Mutating a minibinder against the acyl carrier protein AcpP

The target is AcpP, a putative acyl carrier protein from Magnetospira sp.: MSQETMETEVRHLLAAIIDTDAAALTPEAAINSFPGWDSFAHMNIMMMLNETFQVPIDETTIIRCTSLSGILEMLKT

The starting binder has 90 residues: RRLLERLERIRRERGEGEEVARALEGLSDEELAEVLEEIEEALEEGEIEAIRILVEIPREINRREPPSEEERRALRAAWAEVIAMLAARQ

In silico complex, binder last:
């Protein structure tokens, strides 16, 4: 999967969880600052990242994946 | 915190989330709600290892049925405490 395709997929999955338009998600979009991105949304985002991208859920990933930019950096391989 | 301590002992002795998930399958809905309350209390006191149990609970609740309003509120509160605690340690 290309990086552009992954970013597009991530943005769409996030938009569905947060209930927003994918186009509204800038790299700075983050927990407790972007509308709808609260702790419950963050929990569901972590579950999605684990199921879709095999991101482990632990102390490090929970904090690193609190913004779109942080999520994309976590997924970069 | 009888239920949380039991789950933490299982994880500590086995070192696997799979054994914790299996133990959660054996709990009643009432016991799951109690575990969430125990986790929230532990996290408020700074006992961060409780996060390792918390991360298994949303999957179990979703396996049984969509979470009730009360379960959603409890999960939201527990997760918010985790985020706040981890942010303070950074």
């Amino acid at each position: 999967m290309s990086q552009e395709t992954m970013e597009t997929e991530v943005r769409h999955l996030l938009a569905a969880i947060i209930d927003t338009d994918a186009a509204a998600l800038t790299p700075e979009a983050a927990i407790n600052s972007f509308p709808g991105w609260d702790s419950f949304a963050h929990m569901n985002i972590m579950m999605m990242l684990n199921e879709t991208f095999q991101v482990p859920i632990d102390e490090t990933t929970i904090i690193r994946c609190t913004s779109l930019s942080g999520i994309l950096e976590m997924l970069k391989t | 915190r009888r239920l949380l301590e039991r789950l933490e002992r299982i994880r500590r002795e086995r070192g696997e989330g799979e054994e914790v998930a299996r133990a959660l399958e054996g709990l009643s809905d009432e016991e799951l709600a109690e575990v969430l309350e125990e986790i929230e209390e532990a996290l408020e006191e700074g006992e961060i290892e409780a996060i390792r149990i918390l991360v298994e609970i949303p999957r179990e609740i979703n396996r049984r049925e969509p979470p009730s309003e009360e379960e959603r509120r409890a999960l939201r509160a527990a997760w918010a405490e985790v985020i706040a605690m981890l942010a303070a340690r950074q």

The site is mostly helical. The target offers a nonpolar surface made of Phe40, Met43, Met46, Met47, Ile57, Ile62 and Ile63, with polar residues such as Asp38, Ser39, His42, Asn44, Asn50, Glu51 and Glu59 around it. The binder meets it with helices 4 and 5.

Every structure and outcome here reflects a computer prediction, and none comes from a lab measurement. All mutations are in the binder. Each mutant is made from, and compared with, the best design so far, called the template.

1. What does Val82Arg+Ile83Phe do to the binder's affinity for the target? It sharply lowers predicted affinity. In the starting helix 5, Val82 rests against the target's Ile62, and Ile83 against its Ser39 and His42. The mutant cannot be placed reliably. A long charged chain and a bulky ring may fit poorly where compact nonpolar groups sat.

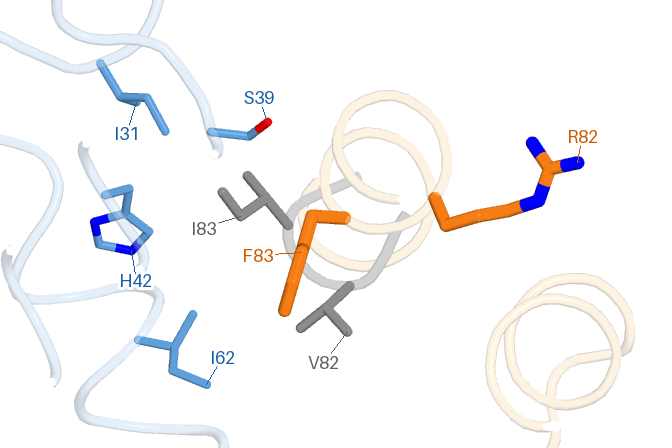
Val82Arg+Ile83Phe laid onto the template's pose near target Ile31, Ser39, His42 and Ile62, with old side chains gray, new ones orange and target residues blue. The close-ups each come from a single predicted structure, whose polar contacts are dashed; only those that persist from model to model count as bonds in the text.

2. Does binding get worse or better with Ile61Tyr+Arg73Asp? Much better, by prediction. Neither position touches the target steadily, before or after. Elsewhere, binder Arg59 gains a salt bridge to target Glu51, Leu75 reaches the target's Phe40, and Trp79 forms a hydrogen bond to its His42. The benefit therefore seems indirect. This mutant becomes the template.

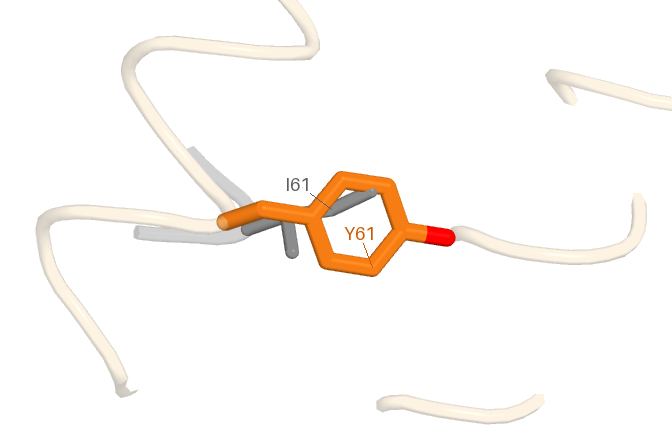
Ile61Tyr, with no target residue near enough to draw.

3. Does Arg59Gln+Val82Phe make a better or a worse binder? A far worse one, the prediction says, with no dependable bound arrangement. Glutamine lacks the charge that pairs binder Arg59, on helix 4, with target Glu51. Phenylalanine may also be too large for Val82's place against target Ile62. Either could be responsible.

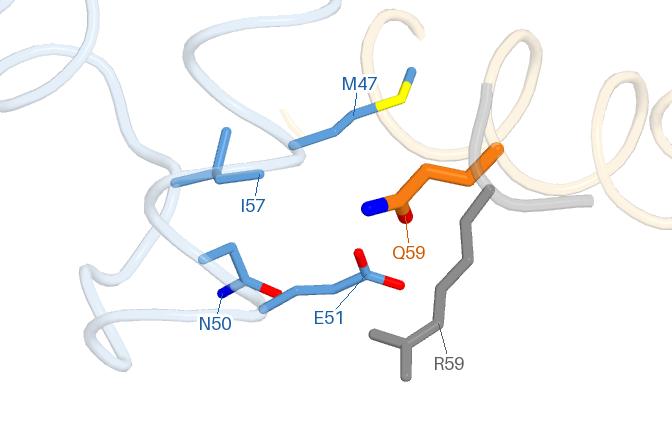
Arg59Gln beside target Met47, Asn50, Glu51 and Ile57.

4. Does Leu75Ile+Arg76Val hold the target more tightly? Seemingly not; its predicted grip loosens greatly. On helix 5, Leu75 lies against the target's Phe40 and Met43. Arg76 forms a salt bridge to target Asp38, makes a backbone hydrogen bond with Ser39 and touches Phe40. Both replacements branch close to the backbone, which helices tend to disfavor, but the mutant's position is too uncertain to reveal a cause.

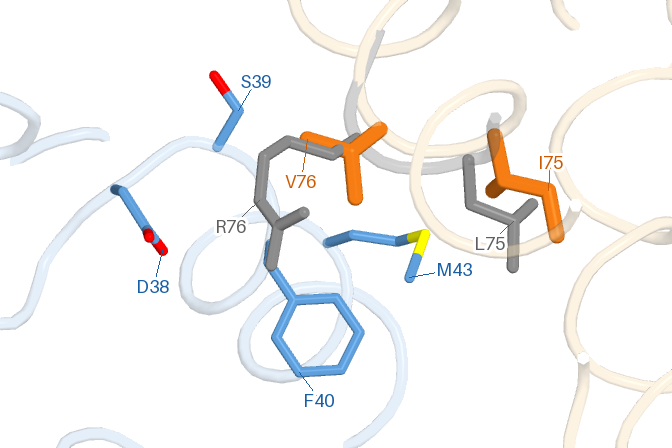
Leu75Ile+Arg76Val beside target Asp38, Ser39, Phe40 and Met43.

5. What does Val55Ala+Gln90Leu do to affinity? It brings a steep predicted drop. Val55 on helix 4 covers the target's Ile57, while the terminal Gln90 only grazes its Ile63. No trustworthy complex emerges for the mutant. Trimming valine to alanine plausibly removes useful nonpolar packing, though Leu90 may also contribute.

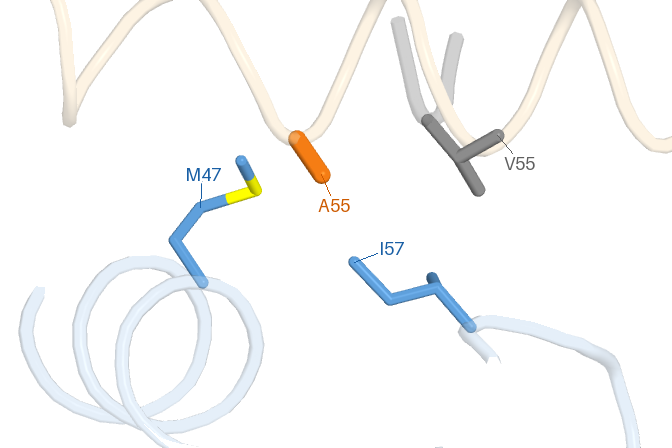
Val55Ala beside target Met47 and Ile57.

6. Is binding worse or better with Pro58Asp+Asn62Ser? Much worse, as modelled. Pro58 on helix 4 sits against the target's Met43 and Met47, whereas Asp58 keeps only Met47. Neither Asn62 nor Ser62 makes steady contact. The binder's Arg59 and Arg76 lose their salt bridges and Leu75 leaves target Met43, despite gains elsewhere, including an Arg59 hydrogen bond to target Asn50. A carboxylate is probably ill suited to these oily methionines.

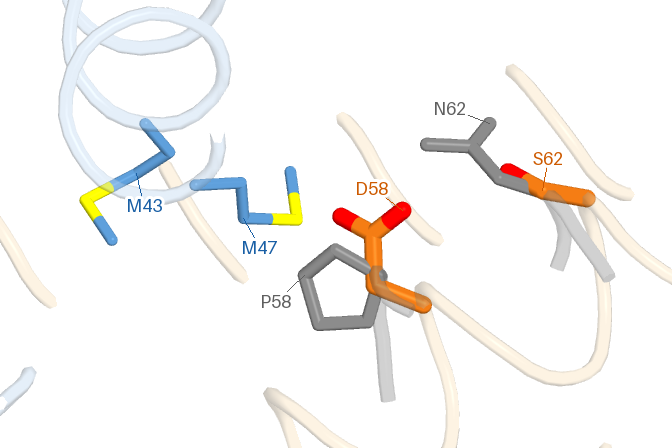
Pro58Asp+Asn62Ser near target Met43 and Met47.

7. Does Arg59His+Arg76Phe give a better or a worse binder? A far worse one is predicted, and its placement is unclear. The template's Arg59 and Arg76 pair with target Glu51 and Asp38, respectively. Histidine is shorter and mostly neutral, and phenylalanine is uncharged. Lost charge or awkward ring shapes could each matter.

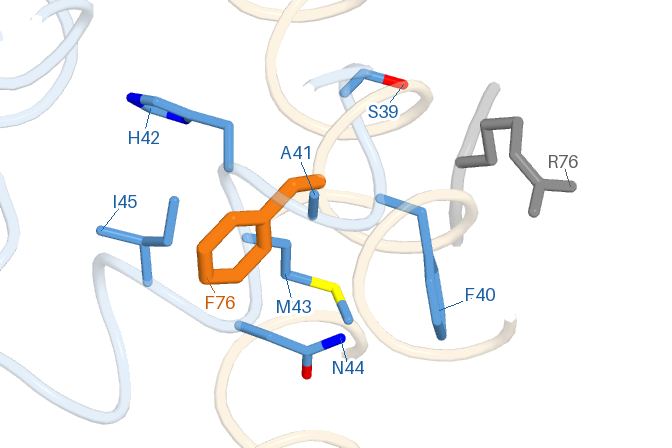
Arg76Phe laid onto the template's pose near target Ser39, Phe40, His42 and Met43.

8. Does Arg72Leu+Ala80Glu grip the target more tightly? Seemingly not; the computed grip is much weaker. On helix 5, Arg72 leans on the target's Phe40 and Ala80 just brushes its Ser39. The mutant finds no convincing placement. Leucine may lack arginine's reach, or glutamate may bring unwelcome bulk and charge close to the target.

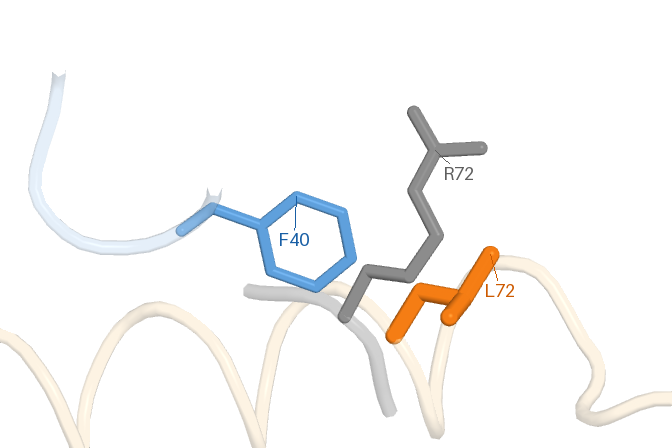
Arg72Leu beside target Phe40.

9. What does Arg59Val+Leu75His do to affinity? It greatly lowers the predicted value, leaving the bound geometry unresolved. Valine cannot replace Arg59's salt bridge to target Glu51, and histidine puts a polar ring where Leu75 meets the target's Phe40 and Met43. Both look like chemical mismatches.

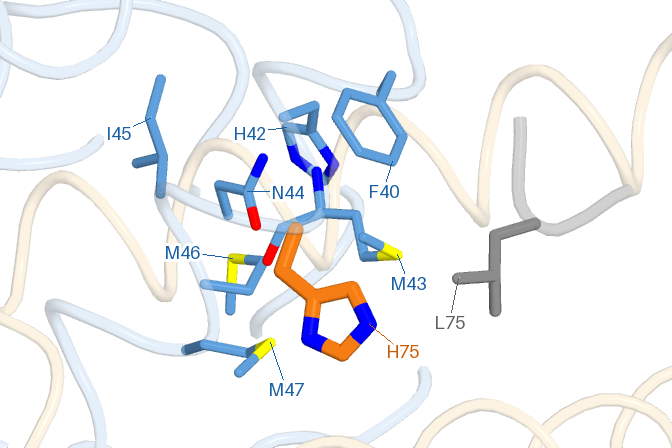
Leu75His laid onto the template's pose near target Phe40, Met43, Met46 and Met47.

10. Does binding get worse or better with Pro58Ala+Asn62Arg? Much better, according to the prediction. Ala58 keeps proline's contacts with the target's Met43 and Met47 and should suit helix 4 well. Where Asn62 had no steady partner, Arg62 reaches target Glu51 to form a salt bridge. Binder Arg59 adds a hydrogen bond to target Asn50. Preserved packing with an added charge pair is a plausible explanation, and both mutations enter the template.

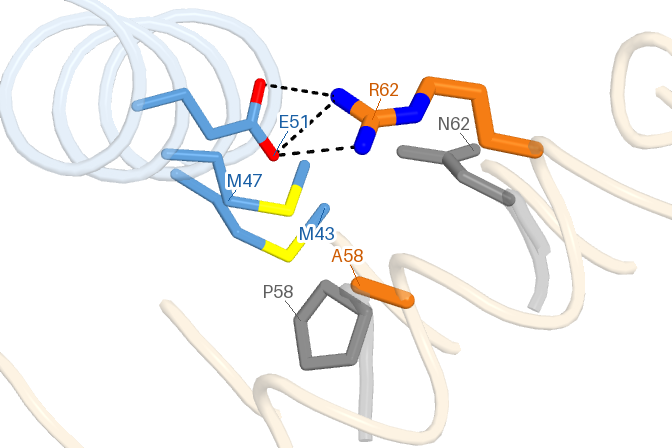
Pro58Ala+Asn62Arg beside target Met43, Met47 and Glu51.

11. Does Gly17Ser+Arg76Val make a better or a worse binder? A far worse one, by computation. Position 17 on helix 2 has no steady target contact either way. Val76 still touches the target's Phe40 but gives up arginine's links to Asp38 and Ser39. Binder Arg59 loses its bridge to target Glu51, and Leu75 leaves Phe40. Which change causes the drop remains open.

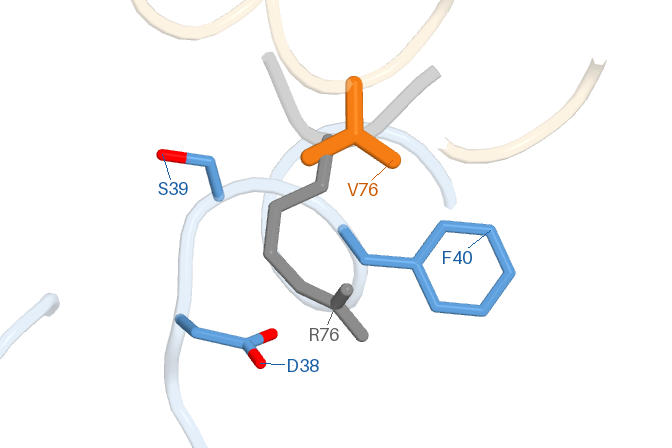
Arg76Val beside target Asp38, Ser39 and Phe40.

12. Does Arg22Glu+Arg76Val hold on more tightly? Seemingly not; the modelled grip slackens severely. Position 22, also on helix 2, stays out of steady contact as its charge reverses. Val76 again keeps only the target's Phe40, and binder Leu75 again loses that ring. The binder also becomes more negative, which may matter against an acidic target, but neither mutation is tested alone.

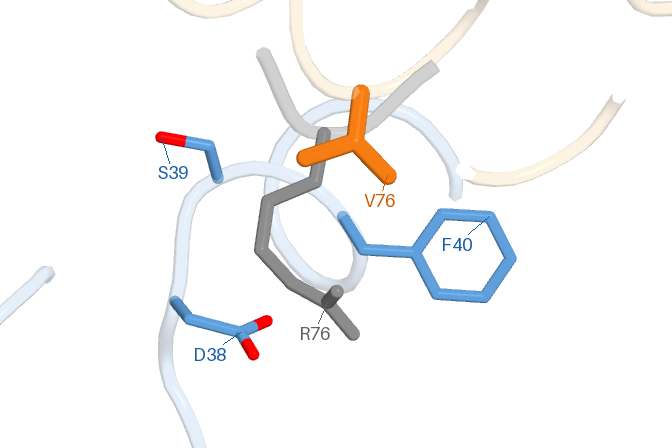
Arg76Val with target Asp38, Ser39 and Phe40.

13. What does Ile48Asp+Ala87Leu do to affinity? It lowers it, in the prediction. Ile48 on helix 4 only skims the target's Glu59, and Asp48 puts a negative charge close to that glutamate. On helix 5, Leu87 turns alanine's faint touch on target Ile63 into a full contact. Repulsion may outweigh whatever that packing offers.

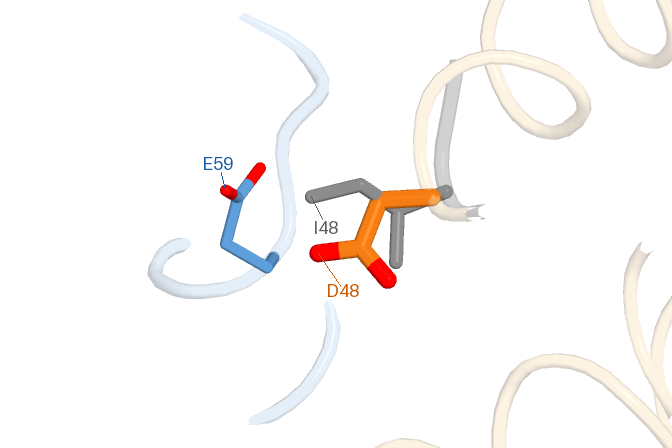
Ile48Asp beside target Glu59.

14. Is binding worse or better with Arg62Tyr+Leu75Val? Much worse, as predicted. Tyr62 trades the salt bridge to target Glu51 for packing against the target's Phe40, Asn44 and Met47, plus a hydrogen bond to Asn44. Val75 keeps leucine's partners, Phe40 and Met43. The charge pair may be worth more than the ring's contacts, or the shorter valine may fill its space less well.

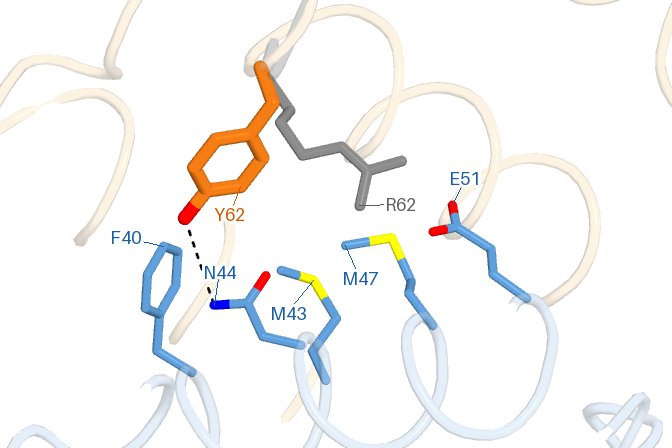
Arg62Tyr beside target Phe40, Met43, Asn44, Met47 and Glu51.

15. Does Gly26Glu+Pro67Gly give a better or a worse binder? A worse one is expected. Position 26 on helix 2 has no steady target contact in either form. Pro67, in a loop, lightly touches the target's Phe40, and Gly67 does not. So small a change explains little, although glycine may make the loop more flexible.

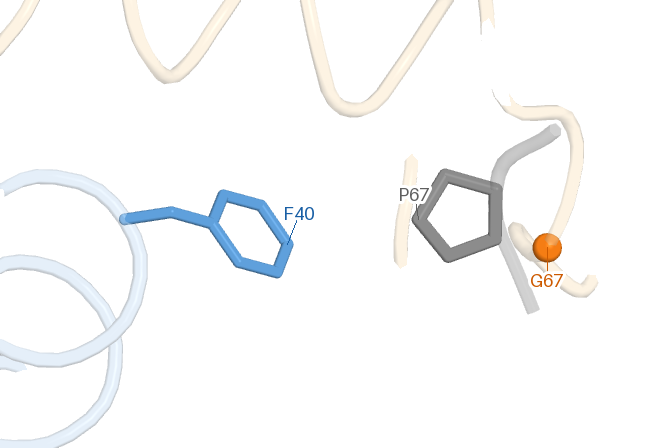
Pro67Gly near target Phe40.

16. Does Arg62Ala+Trp79Asn hold the target more tightly? Seemingly not; the predicted grip is far looser, with no reliable placement. Trp79 on helix 5 nestles among the target's Ser39, His42, Met43, Met46 and Ile62, and hydrogen-bonds to His42. Small, polar asparagine is unlikely to fill that space. Ala62 simultaneously removes the binder arginine that pairs with target Glu51.

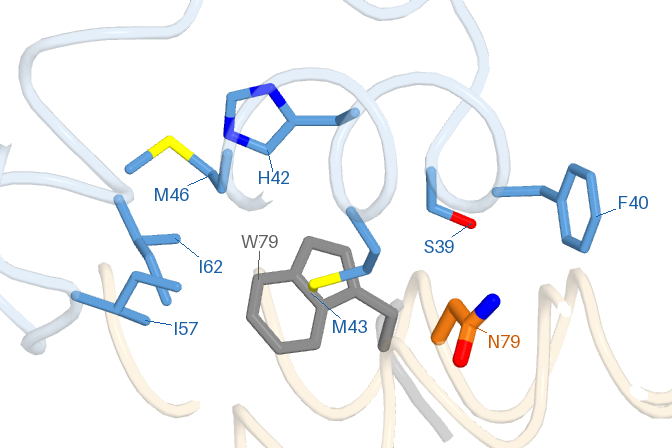
Trp79Asn among target Ser39, His42, Met43, Met46 and Ile62.

17. What does Leu86Lys+Ala87Phe do to affinity? It cuts predicted affinity heavily. Leu86, late in helix 5, lies against the target's Glu59, Ile62 and Ile63. Lys86 gains a salt bridge to Glu59 but loses Ile62. Phe87, like alanine, hardly reaches target Ile63, while binder Ile83 picks up target Ile31. The new charge pair may be poor compensation for leucine's nonpolar fit.

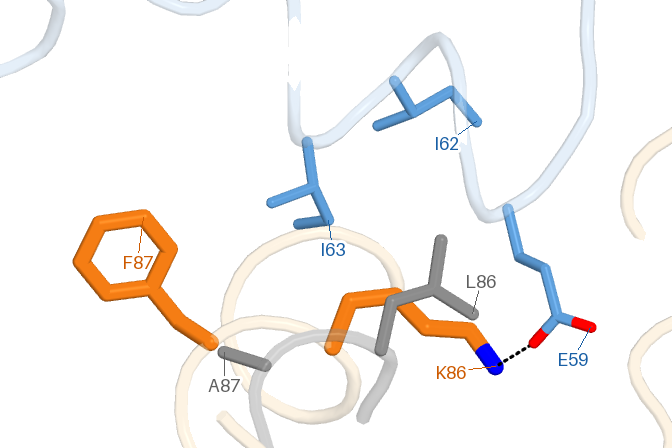
Leu86Lys+Ala87Phe beside target Glu59, Ile62 and Ile63.

18. Does binding get worse or better with Glu71Phe+Arg76Val? Better, the prediction suggests. Position 71 on helix 5 makes no steady contact either way, and Val76 keeps only the target's Phe40. Binder Tyr61 now meets Phe40, Arg62 hydrogen-bonds to target Asn44, and Ile51 reaches target Glu59. Meanwhile, binder Arg59 loses its salt bridge, Leu75 loses Phe40 and Trp79 loses target Ser39. Mutants 11 and 12 carry Val76 on the same template, so the partner mutation appears decisive. Phe71 may act indirectly, by removing negative charge or adjusting helix packing. This mutant becomes the template.

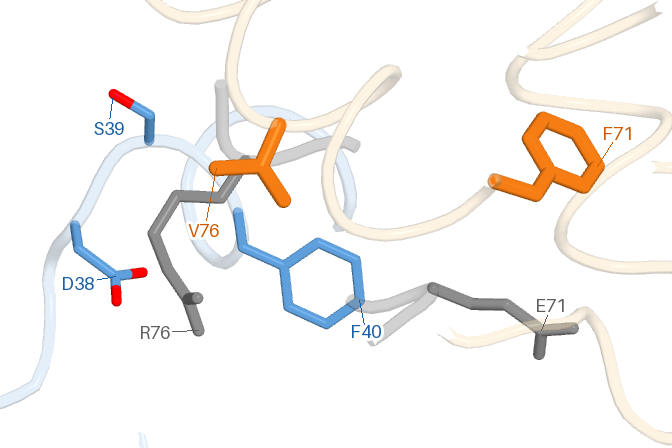
Glu71Phe+Arg76Val near target Asp38, Ser39 and Phe40.

19. Does Leu86Ile+Ala87Ile make a better or a worse binder? A worse one, as modelled. Ile86 retains leucine's contacts with the target's Glu59, Ile62 and Ile63, and Ile87 settles against Ile63 where alanine only brushed it. Binder Ala58 and Trp79 also gain target Met47. The contacts do not explain the decline; adjacent isoleucines may suit the helix less well.

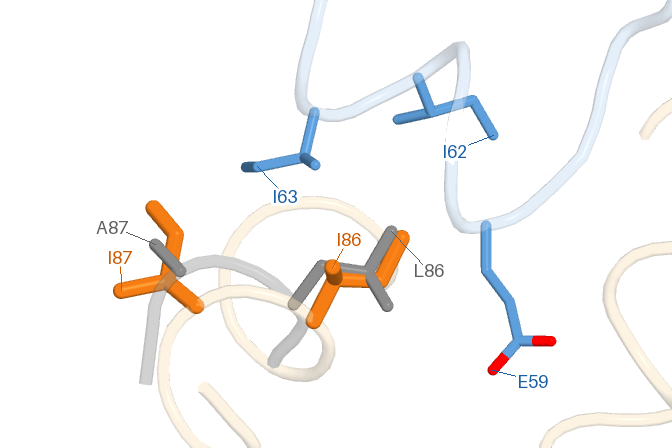
Leu86Ile+Ala87Ile beside target Glu59, Ile62 and Ile63.

The best design overall is mutant 18, which carries Pro58Ala+Ile61Tyr+Asn62Arg+Glu71Phe+Arg73Asp+Arg76Val. It is predicted to bind far better than the starting design, and its interface is modelled with confidence.

Its sequence is: RRLLERLERIRRERGEGEEVARALEGLSDEELAEVLEEIEEALEEGEIEAIRILVEIAREYRRREPPSEEFRDALVAAWAEVIAMLAARQ

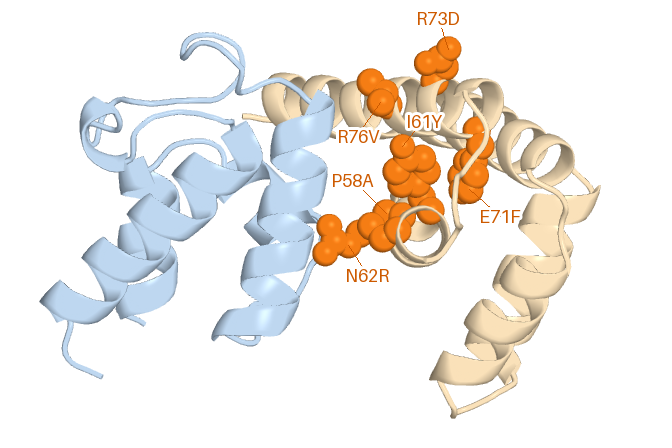
The final complex, with the target pale blue, the binder pale orange and side chains that differ from the start as orange spheres.

What does this target want from a binder? Because the mutations come in pairs, preferences at single positions are inferences. The predictions favor a nonpolar center, with the large ring of binder Trp79 against the target's His42, Met43, Met46 and Ile62. Around it, they favor keeping aliphatic side chains: Val55 on target Ile57, a small Ala58 and Leu75 on Met43, Val82 and Leu86 on Ile62, and Ile83 by Ser39 and His42. Binder Tyr61 and Val76 cover the target's Phe40, though Val76 is favored only alongside Phe71.

At the rim, the predictions favor long, positive side chains. Binder Arg62 reaches the target's Glu51 and Asn44, Arg59 its Asn50, and Arg52 its Glu59. The salt bridge to target Asp38 appears dispensable in a suitable background.

They disfavor charged or polar groups in the nonpolar center, an acid beside target Glu59, rings at binder positions 82 and 83, and shrinking Val55 or Trp79. Every mutant with a larger residue at binder position 87 is also predicted to bind worse, so an added contact is not enough to make a design better.